# Mutating a minibinder against a Methyloversatilis globin

The target is a bacterial-like globin family protein from Methyloversatilis.

Target sequence: MTSGATRPPSMFQQIGGEAPLRRLVNAFYDIVETHPDGAPVHALHQHGFGVAHLREAQFEFLCGFLGGPRYYAERMGHANLRQMHAHVAISQEEIVSWLRCMVHAIEATDIPMDVAPKLMQHLTRAAEALKNRP

Starting binder sequence: SLEDELEVVLDFVRYVMRKVKKKVKKGNPSPDERVALIDYVYEILVEFIFDMIEDIKKKKDLDEKELELMEKFARMILRMIREALREFLEEDR

The two are predicted to dock like this:
Amino acid sequence: MTSGATRPPSMFQQIGGEAPLRRLVNAFYDIVETHPDGAPVHALHQHGFGVAHLREAQFEFLCGFLGGPRYYAERMGHANLRQMHAHVAISQEEIVSWLRCMVHAIEATDIPMDVAPKLMQHLTRAAEALKNRP
Amino acid sequence: SLEDELEVVLDFVRYVMRKVKKKVKKGNPSPDERVALIDYVYEILVEFIFDMIEDIKKKKDLDEKELELMEKFARMILRMIREALREFLEEDR
């Protein structure tokens, strides 16, 4: 009986928590670096320093974004996506590239099929919030 | 572009269809189980497509022709889904 648990589980809980999310993020970055669909995002990553830190930063951010532990906000003092990307030109091309790589990453990992559609919707909303060019 | 955004939706639908095909082949479900799975997957995909389209409408200032294009695209995708799912019912038993 779960009468006291009327709230739906978070997206973070539905995908299985930290371990599946970390696998998703790692697959995503591998795909960004190797798949043609990833070229626009890969180019953005290569203009920055600390490429190895991007995996951990995105994992930390997505944990909180999906309703899990707020690691990024606790470390950085905020979780404002637009503030984090204010210095980078992000157009629809980069957004589409990012989302296509996420589709590939979802396929390459163990995200449950009945959860993946809603996860994709959440990821799309996050990506579209970063657009700062036509 | 609108077309690029709709292509992402299509990519995801294609992924789901590949996943369902693998589950059917690996699990070898009974005919009744296949029908139930197909109905469930279809309902999930219909909800996904309309939610994504609604999100696009809220974020963009689309004119009437663009809205008509989106509706035609949604009908096309749903037809493609129905046809692909019917193939799973017709696979070798």
């Amino acid at each position: 009986m779960t009468s006291g648990a009327t709230r739906p589980p978070s997206m973070f809980q539905q995908i299985g928590g930290e371990a599946p999310l970390r696998r998703l993020v790692n697959a995503f970055y591998d795909i960004v670096e190797t798949h043609p669909d990833g070229a626009p995002v890969h180019a953005l990553h290569q203009h920055g320093f600390g490429v190895a830190h991007l995996r951990e930063a995105q994992f930390e951010f997505l944990c909180g974004f999906l309703g899990g532990p707020r690691y990024y906000a606790e470390r950085m003092g905020h979780a404002n996506l637009r503030q984090m990307h204010a210095h980078v030109a992000i157009s629809q091309e980069e957004i589409v590239s990012w989302l296509r790589c996420m589709v590939h990453a979802i396929e390459a990992t163990d995200i449950p099929m009945d959860v993946a559609p809603k996860l994709m919707q959440h990821l799309t909303r996050a990506a579209e919030a970063l657009k700062n060019r036509p | 572009s609108l077309e690029d955004e709709l292509e992402v939706v299509l990519d995801f639908v294609r992924y789901v269809m590949r996943k369902v095909k693998k589950k059917v082949k690996k699990g070898n479900p009974s005919p009744d189980e296949r029908v139930a799975l197909i109905d469930y997957v279809y309902e999930i995909l219909v909800e996904f497509i309309f939610d994504m389209i609604e999100d696009i409408k809220k974020k963009k200032d689309l004119d009437e022709k663009e809205l008509e294009l989106m509706e035609k695209f949604a009908r096309m995708i749903l037809r493609m889904i129905r046809e692909a799912l019917r193939e799973f019912l017709e696979e070798d038993r």

All structures and binding effects here are predicted by computation, and none is measured.

1. Is Y15H bad news for binding? Yes, predicted binding suffers badly. Tyr15, on the binder's first helix, lies against the target's Ile106 and Glu107, whereas histidine reaches only Glu107. Binder Asp51 also stops touching target Gln121. The smaller, more polar ring probably leaves the hydrophobic Ile106 poorly covered.

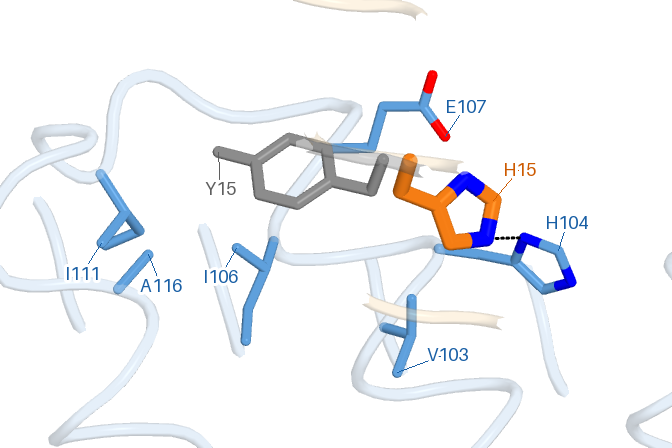
Y15H near target Ile106 and Glu107, with the old side chain in gray, the new one in orange and target residues in blue. Each close-up shows one of several predicted models, with close polar atoms joined by dashes; some don't hold up in repeat predictions, and the text doesn't count them.

2. Should we consider V8Y/F12Y a downgrade from the best design so far? Yes, a steep predicted downgrade. Binder Val8 nestles among target Val96, Leu99 and Arg100, and binder Phe12 among Val103, Ala116, Pro117 and Met120. The mutant cannot be placed reliably on the target. Extra bulk and hydroxyl groups may suit this largely nonpolar surface poorly, though either mutation could be responsible.

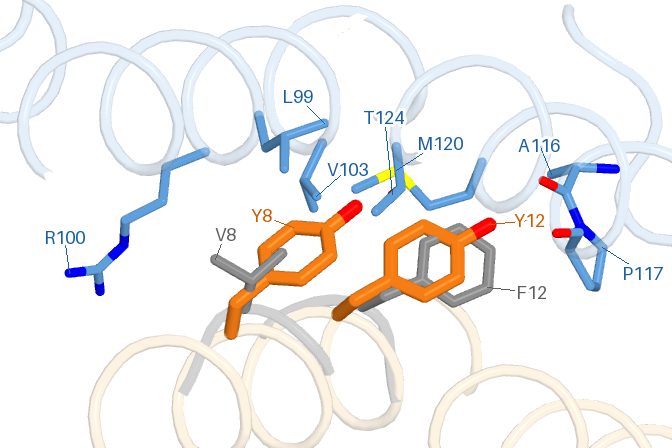
V8Y/F12Y laid onto the earlier design's pose, near target Leu99, Arg100, Val103 and Met120.

3. Does the L37A mutant hold the target more tightly? Seemingly not; its predicted grip loosens. Leu37, on the binder's second helix, only grazes target Met113, and alanine makes no lasting contact. So faint a contact hardly explains the loss, and leucine may also help support the binder's own fold.

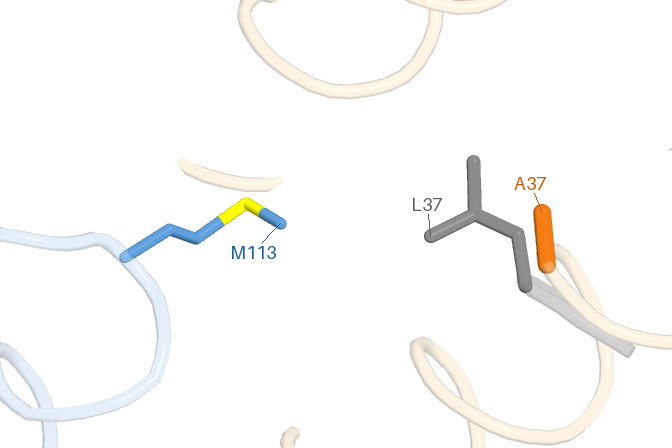
L37A beside target Met113.

4. Does F48L/D55P spell trouble for binding? Yes, computed binding falls sharply. On the binder's second helix, Phe48 rests on target Pro117 and Met120, while Asp55 forms a salt bridge with target Arg125. No dependable bound arrangement emerges for the mutant. It gives up an aromatic ring and a charge, and proline tends to disrupt helices, so several causes are plausible.

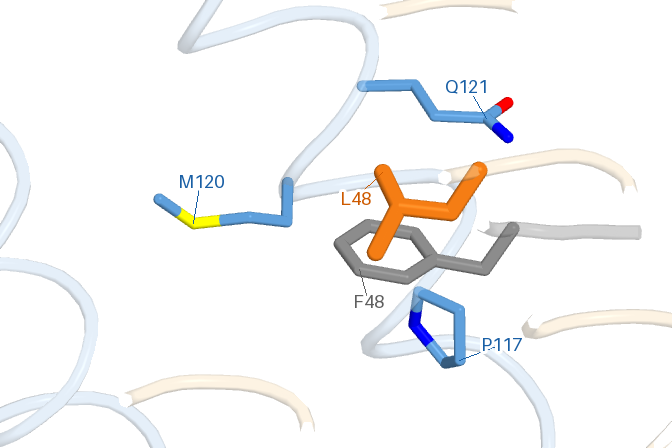
F48L near target Pro117, Met120 and Gln121.

5. Is E5A/Y40K a step down from the best design so far? Yes, a predicted step down. Binder Glu5 hydrogen-bonds to target Gln92, which alanine merely brushes. Binder Tyr40 leans on target Asp114, but lysine finds no steady partner despite its complementary charge. Binder Phe12 and Val20 also lose touch with target Val103 and Met113, respectively. The cost cannot be assigned to one mutation.

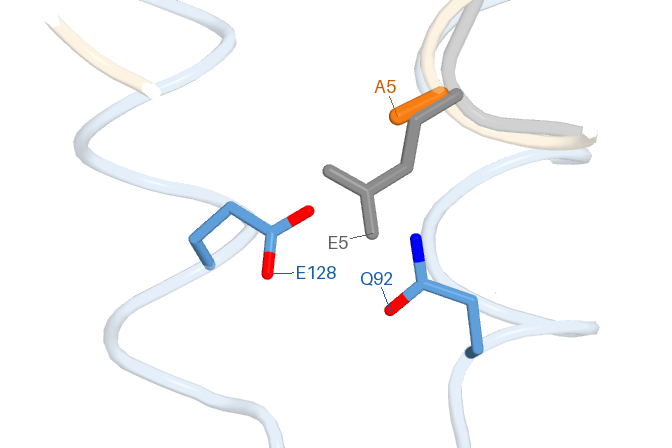
E5A near target Gln92 and Glu128.

6. Does F48I give a firmer hold? Apparently not; the modelled hold is far weaker. The binder's Phe48 ring covers target Pro117 and Met120, and with isoleucine there is no trustworthy placement of the binder. Hydrophobicity alone seems insufficient: a shorter, branched side chain probably cannot replace the broad face of the ring.

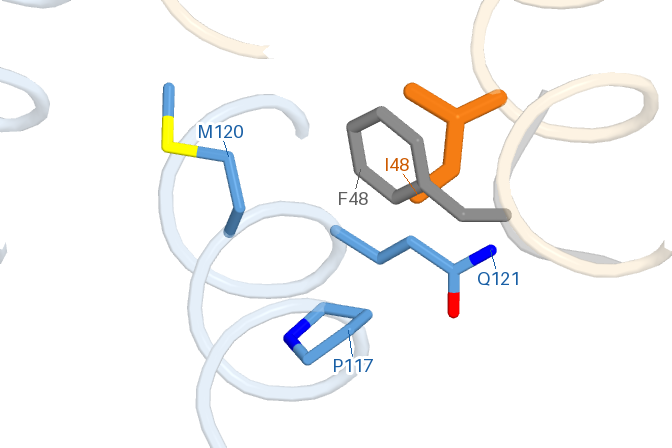
F48I near target Pro117, Met120 and Gln121.

7. Is E5N/R18P bad for binding? Yes, very bad in the prediction. Binder Glu5 has its hydrogen bond to target Gln92, and binder Arg18 a salt bridge to target Glu107. How the mutant would sit is uncertain. Proline removes a positive charge and may distort the first helix, although the shorter side chain at position 5 could contribute too.

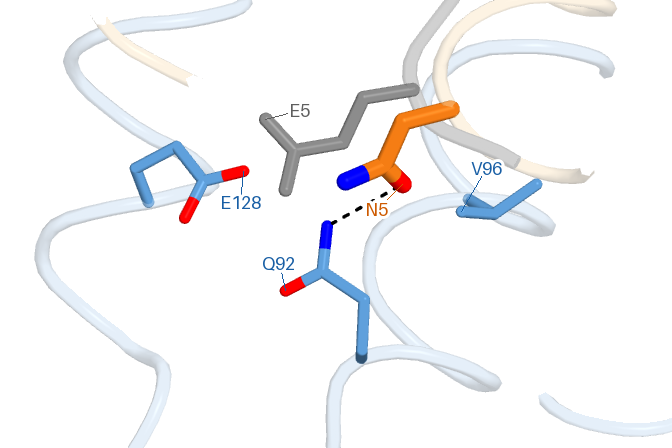
E5N near target Gln92, Val96 and Glu128.

8. Should K59H count as a downgrade? No, it is predicted to be essentially a lateral move. Binder Lys59 touches target Glu128 without forming a salt bridge. Histidine loses that contact, and binder Val20 slips off target Met113, suggesting that neither contact contributes much. The starting design remains the best design so far.

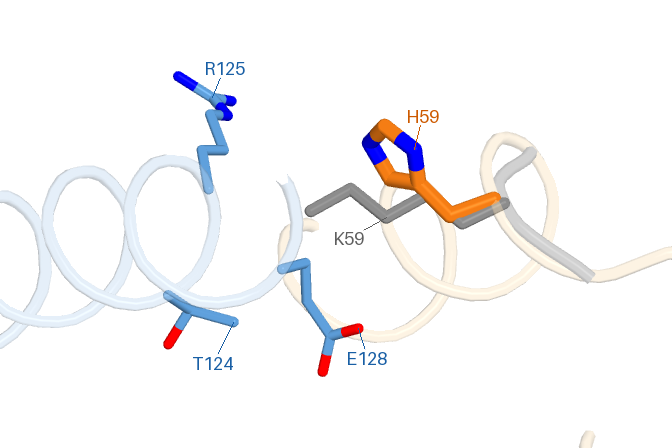
K59H near target Thr124, Arg125 and Glu128.

9. Does the V8I/K60L mutant cling more tightly? Seemingly not; its computed grip slackens. Binder Ile8 keeps valine's contacts with target Val96 and Leu99 but loses Arg100, and binder Glu5 no longer rests against target Gln92. In a binder loop, Leu60 removes a positive charge close to target Lys131. That ought to ease repulsion, but any benefit appears to be outweighed.

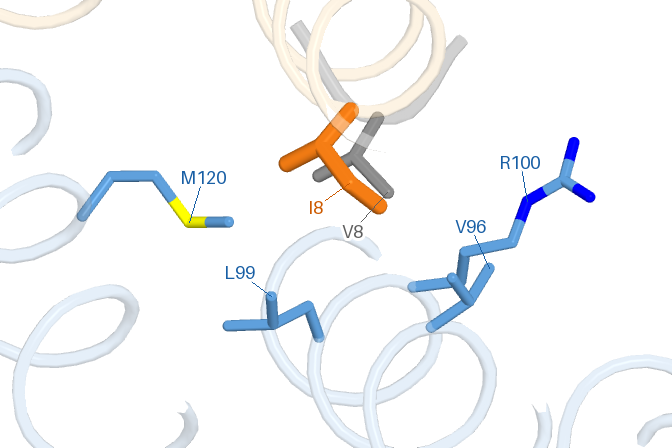
V8I among target Val96, Leu99, Arg100 and Met120.

10. Does E47Y/K60R hurt binding? Yes, binding is expected to suffer. Binder Glu47 skims target Lys118, while tyrosine has no stable contact, and binder Arg60 keeps a like charge beside target Lys131. Binder Phe48 and Asp51 gain interactions with target Gln121, but Val20 loses target Met113. Removing an acid near Lys118 may matter, though the contacts give no clear explanation.

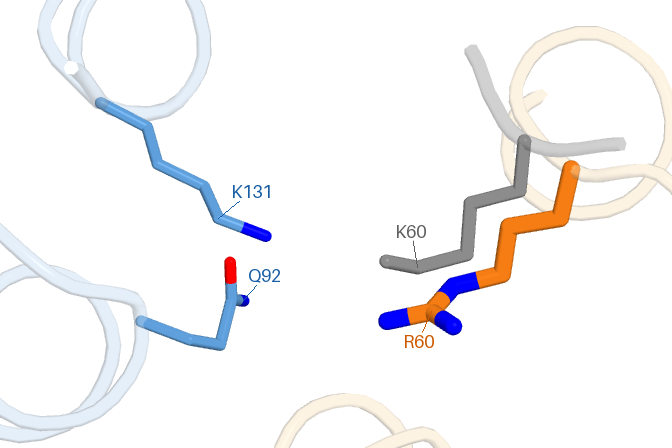
K60R near target Gln92 and Lys131.

11. Would we call E47L/D51E a downgrade from the best design so far? Yes, a large one by prediction. Binder Asp51 forms a salt bridge with target Lys118 and touches Gln121. The longer glutamate stays against Gln121 and hydrogen-bonds to it, but loses the bridge, while Leu47 makes no persistent contact. Together the mutations may deprive Lys118 of its acidic partners.

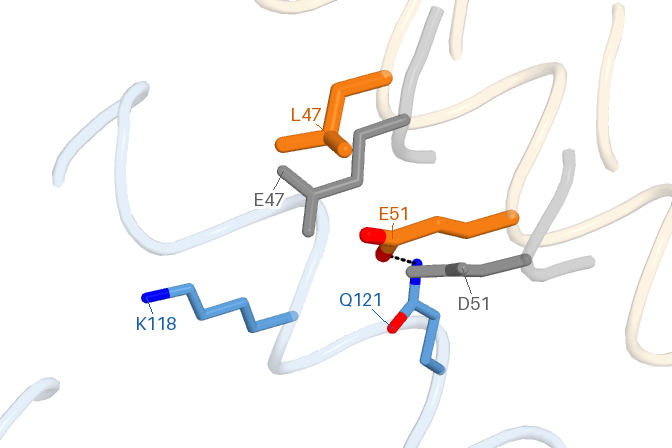
E47L/D51E near target Lys118 and Gln121.

12. Does F48L alone tighten the grip? Seemingly not; the predicted grip loosens drastically. Without the binder's ring over target Pro117 and Met120, the complex again has no reliable arrangement. The leucine in mutant 4 is thus damaging even without the proline. Both leucine and isoleucine fall far short, which suggests that this site needs phenylalanine's size and flat shape.

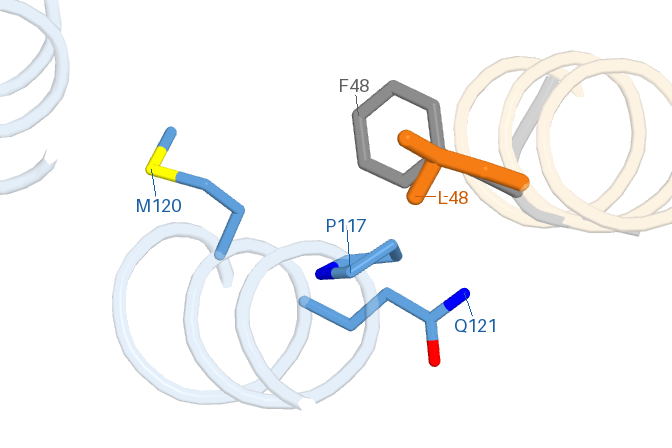
F48L on its own, near target Pro117, Met120 and Gln121.

13. Is V16I/K59F bad news for binding? No, good news: predicted binding rises. Binder Val16 has no steady target contact, but isoleucine, one carbon larger, reaches target Met113. Binder Phe59 lies against target Arg125 as well as Glu128, which lysine already touched. Elsewhere, binder Lys19 gains a salt bridge to target Asp110, and binder Val41 and Asp55 settle against Met113 and Arg125, while Glu5 loses its packing on target Gln92. Fuller packing probably helps, though neither mutation can take sole credit. Both are carried forward in the new best design so far.

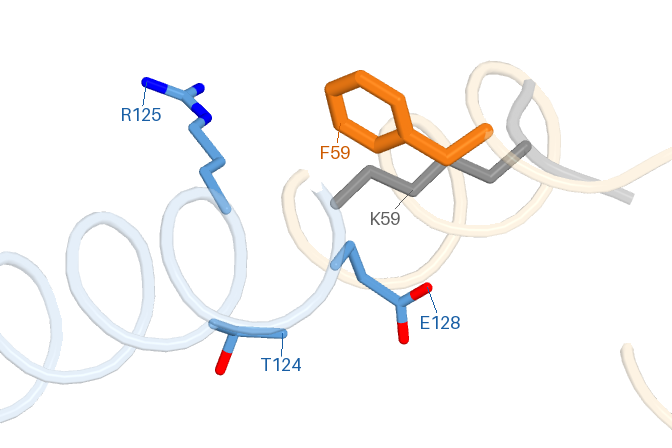
K59F near target Thr124, Arg125 and Glu128.

14. Is adding V41A a step down from that design? No, the computed result is about level. Alanine gives up binder Val41's contact with target Met113, and binder Asp55 packs less against target Arg125. Binder Tyr40 now touches Met113, however, and may compensate. The mutation is not kept.

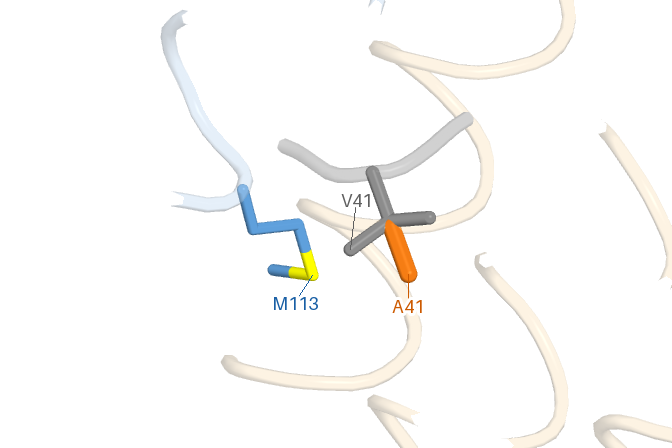
V41A beside target Met113.

15. Does the F59R mutant hold on more tightly? Seemingly yes; its predicted grip strengthens. Binder Phe59 lies against target Arg125 and Glu128, whereas arginine leaves Arg125, stays on Glu128 and adds a salt bridge to it. Its long side chain and guanidinium group may allow a pairing that the original lysine did not make. Binder Val8 also gains contact with target Val96, while Val20 loses target Met113. Arg59 joins Ile16 in the best design so far.

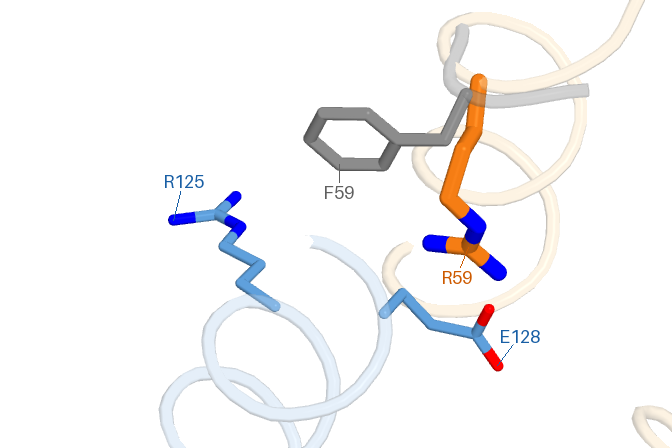
F59R near target Arg125 and Glu128.

16. Does D55I/K58E mean trouble for binding? Yes, modelled binding declines. Binder Asp55 hydrogen-bonds to target Gln121 and pairs with Arg125, while isoleucine only lies against those two and Thr124. Binder Glu58 takes over the Arg125 bridge from a position where lysine had no regular partner, but Arg59 loses its bridge to target Glu128. New contacts from binder Asp4, Glu5 and Phe48 apparently cannot make up for the disturbed polar network. Neither mutation is kept.

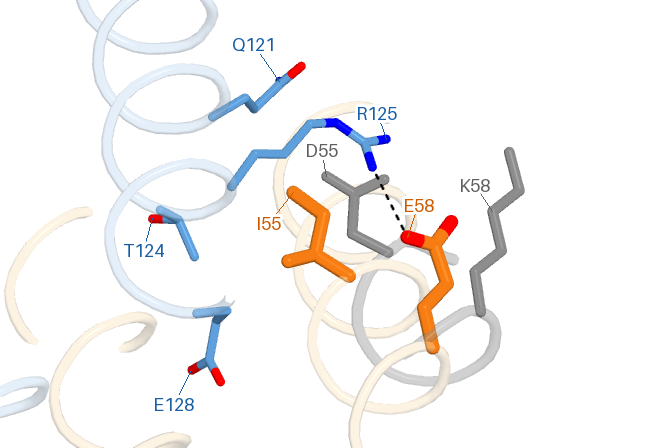
D55I/K58E near target Gln121, Thr124, Arg125 and Glu128.

The best design overall carries V16I/K59R relative to the start, and is predicted to bind far better, with a confidently modelled interface.

Final sequence: SLEDELEVVLDFVRYIMRKVKKKVKKGNPSPDERVALIDYVYEILVEFIFDMIEDIKKRKDLDEKELELMEKFARMILRMIREALREFLEEDR

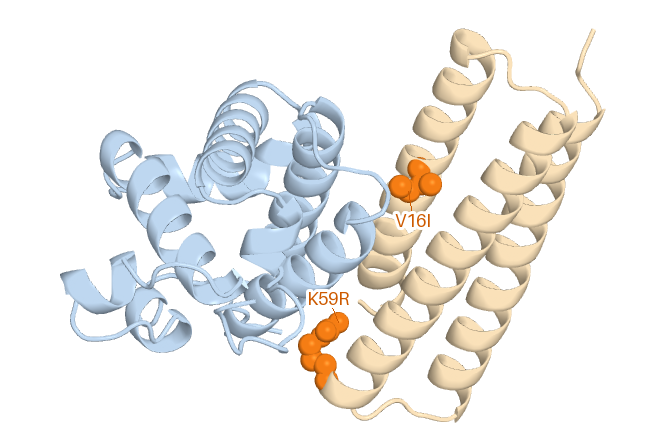
The whole final complex, with the target pale blue, the binder pale orange and the side chains changed by V16I/K59R as orange spheres.

What, then, does this target want from a binder? The predictions favor a closely fitted hydrophobic center spanning two helices. Binder Phe48 covers target Pro117 and Met120, Phe12 shares that patch and extends to Val103 and Ala116, and Tyr15 covers Ile106. Compact Val8 suits target Val96 and Leu99, while Ile16 joins the side chains surrounding Met113, where Val41 seems dispensable.

Around that center, the predictions favor complementary charges: binder Asp11 with target Arg100, Arg18 with Glu107, Asp55 with Arg125 and, most directly supported, Arg59 with Glu128. They argue against leucine or isoleucine at binder position 48, histidine at 15 and alanine at 37. With less certainty, because the mutations came in pairs, they also discourage prolines within the helices, bulkier residues at 8 and 12, and replacing the acids at 47, 51 and 55.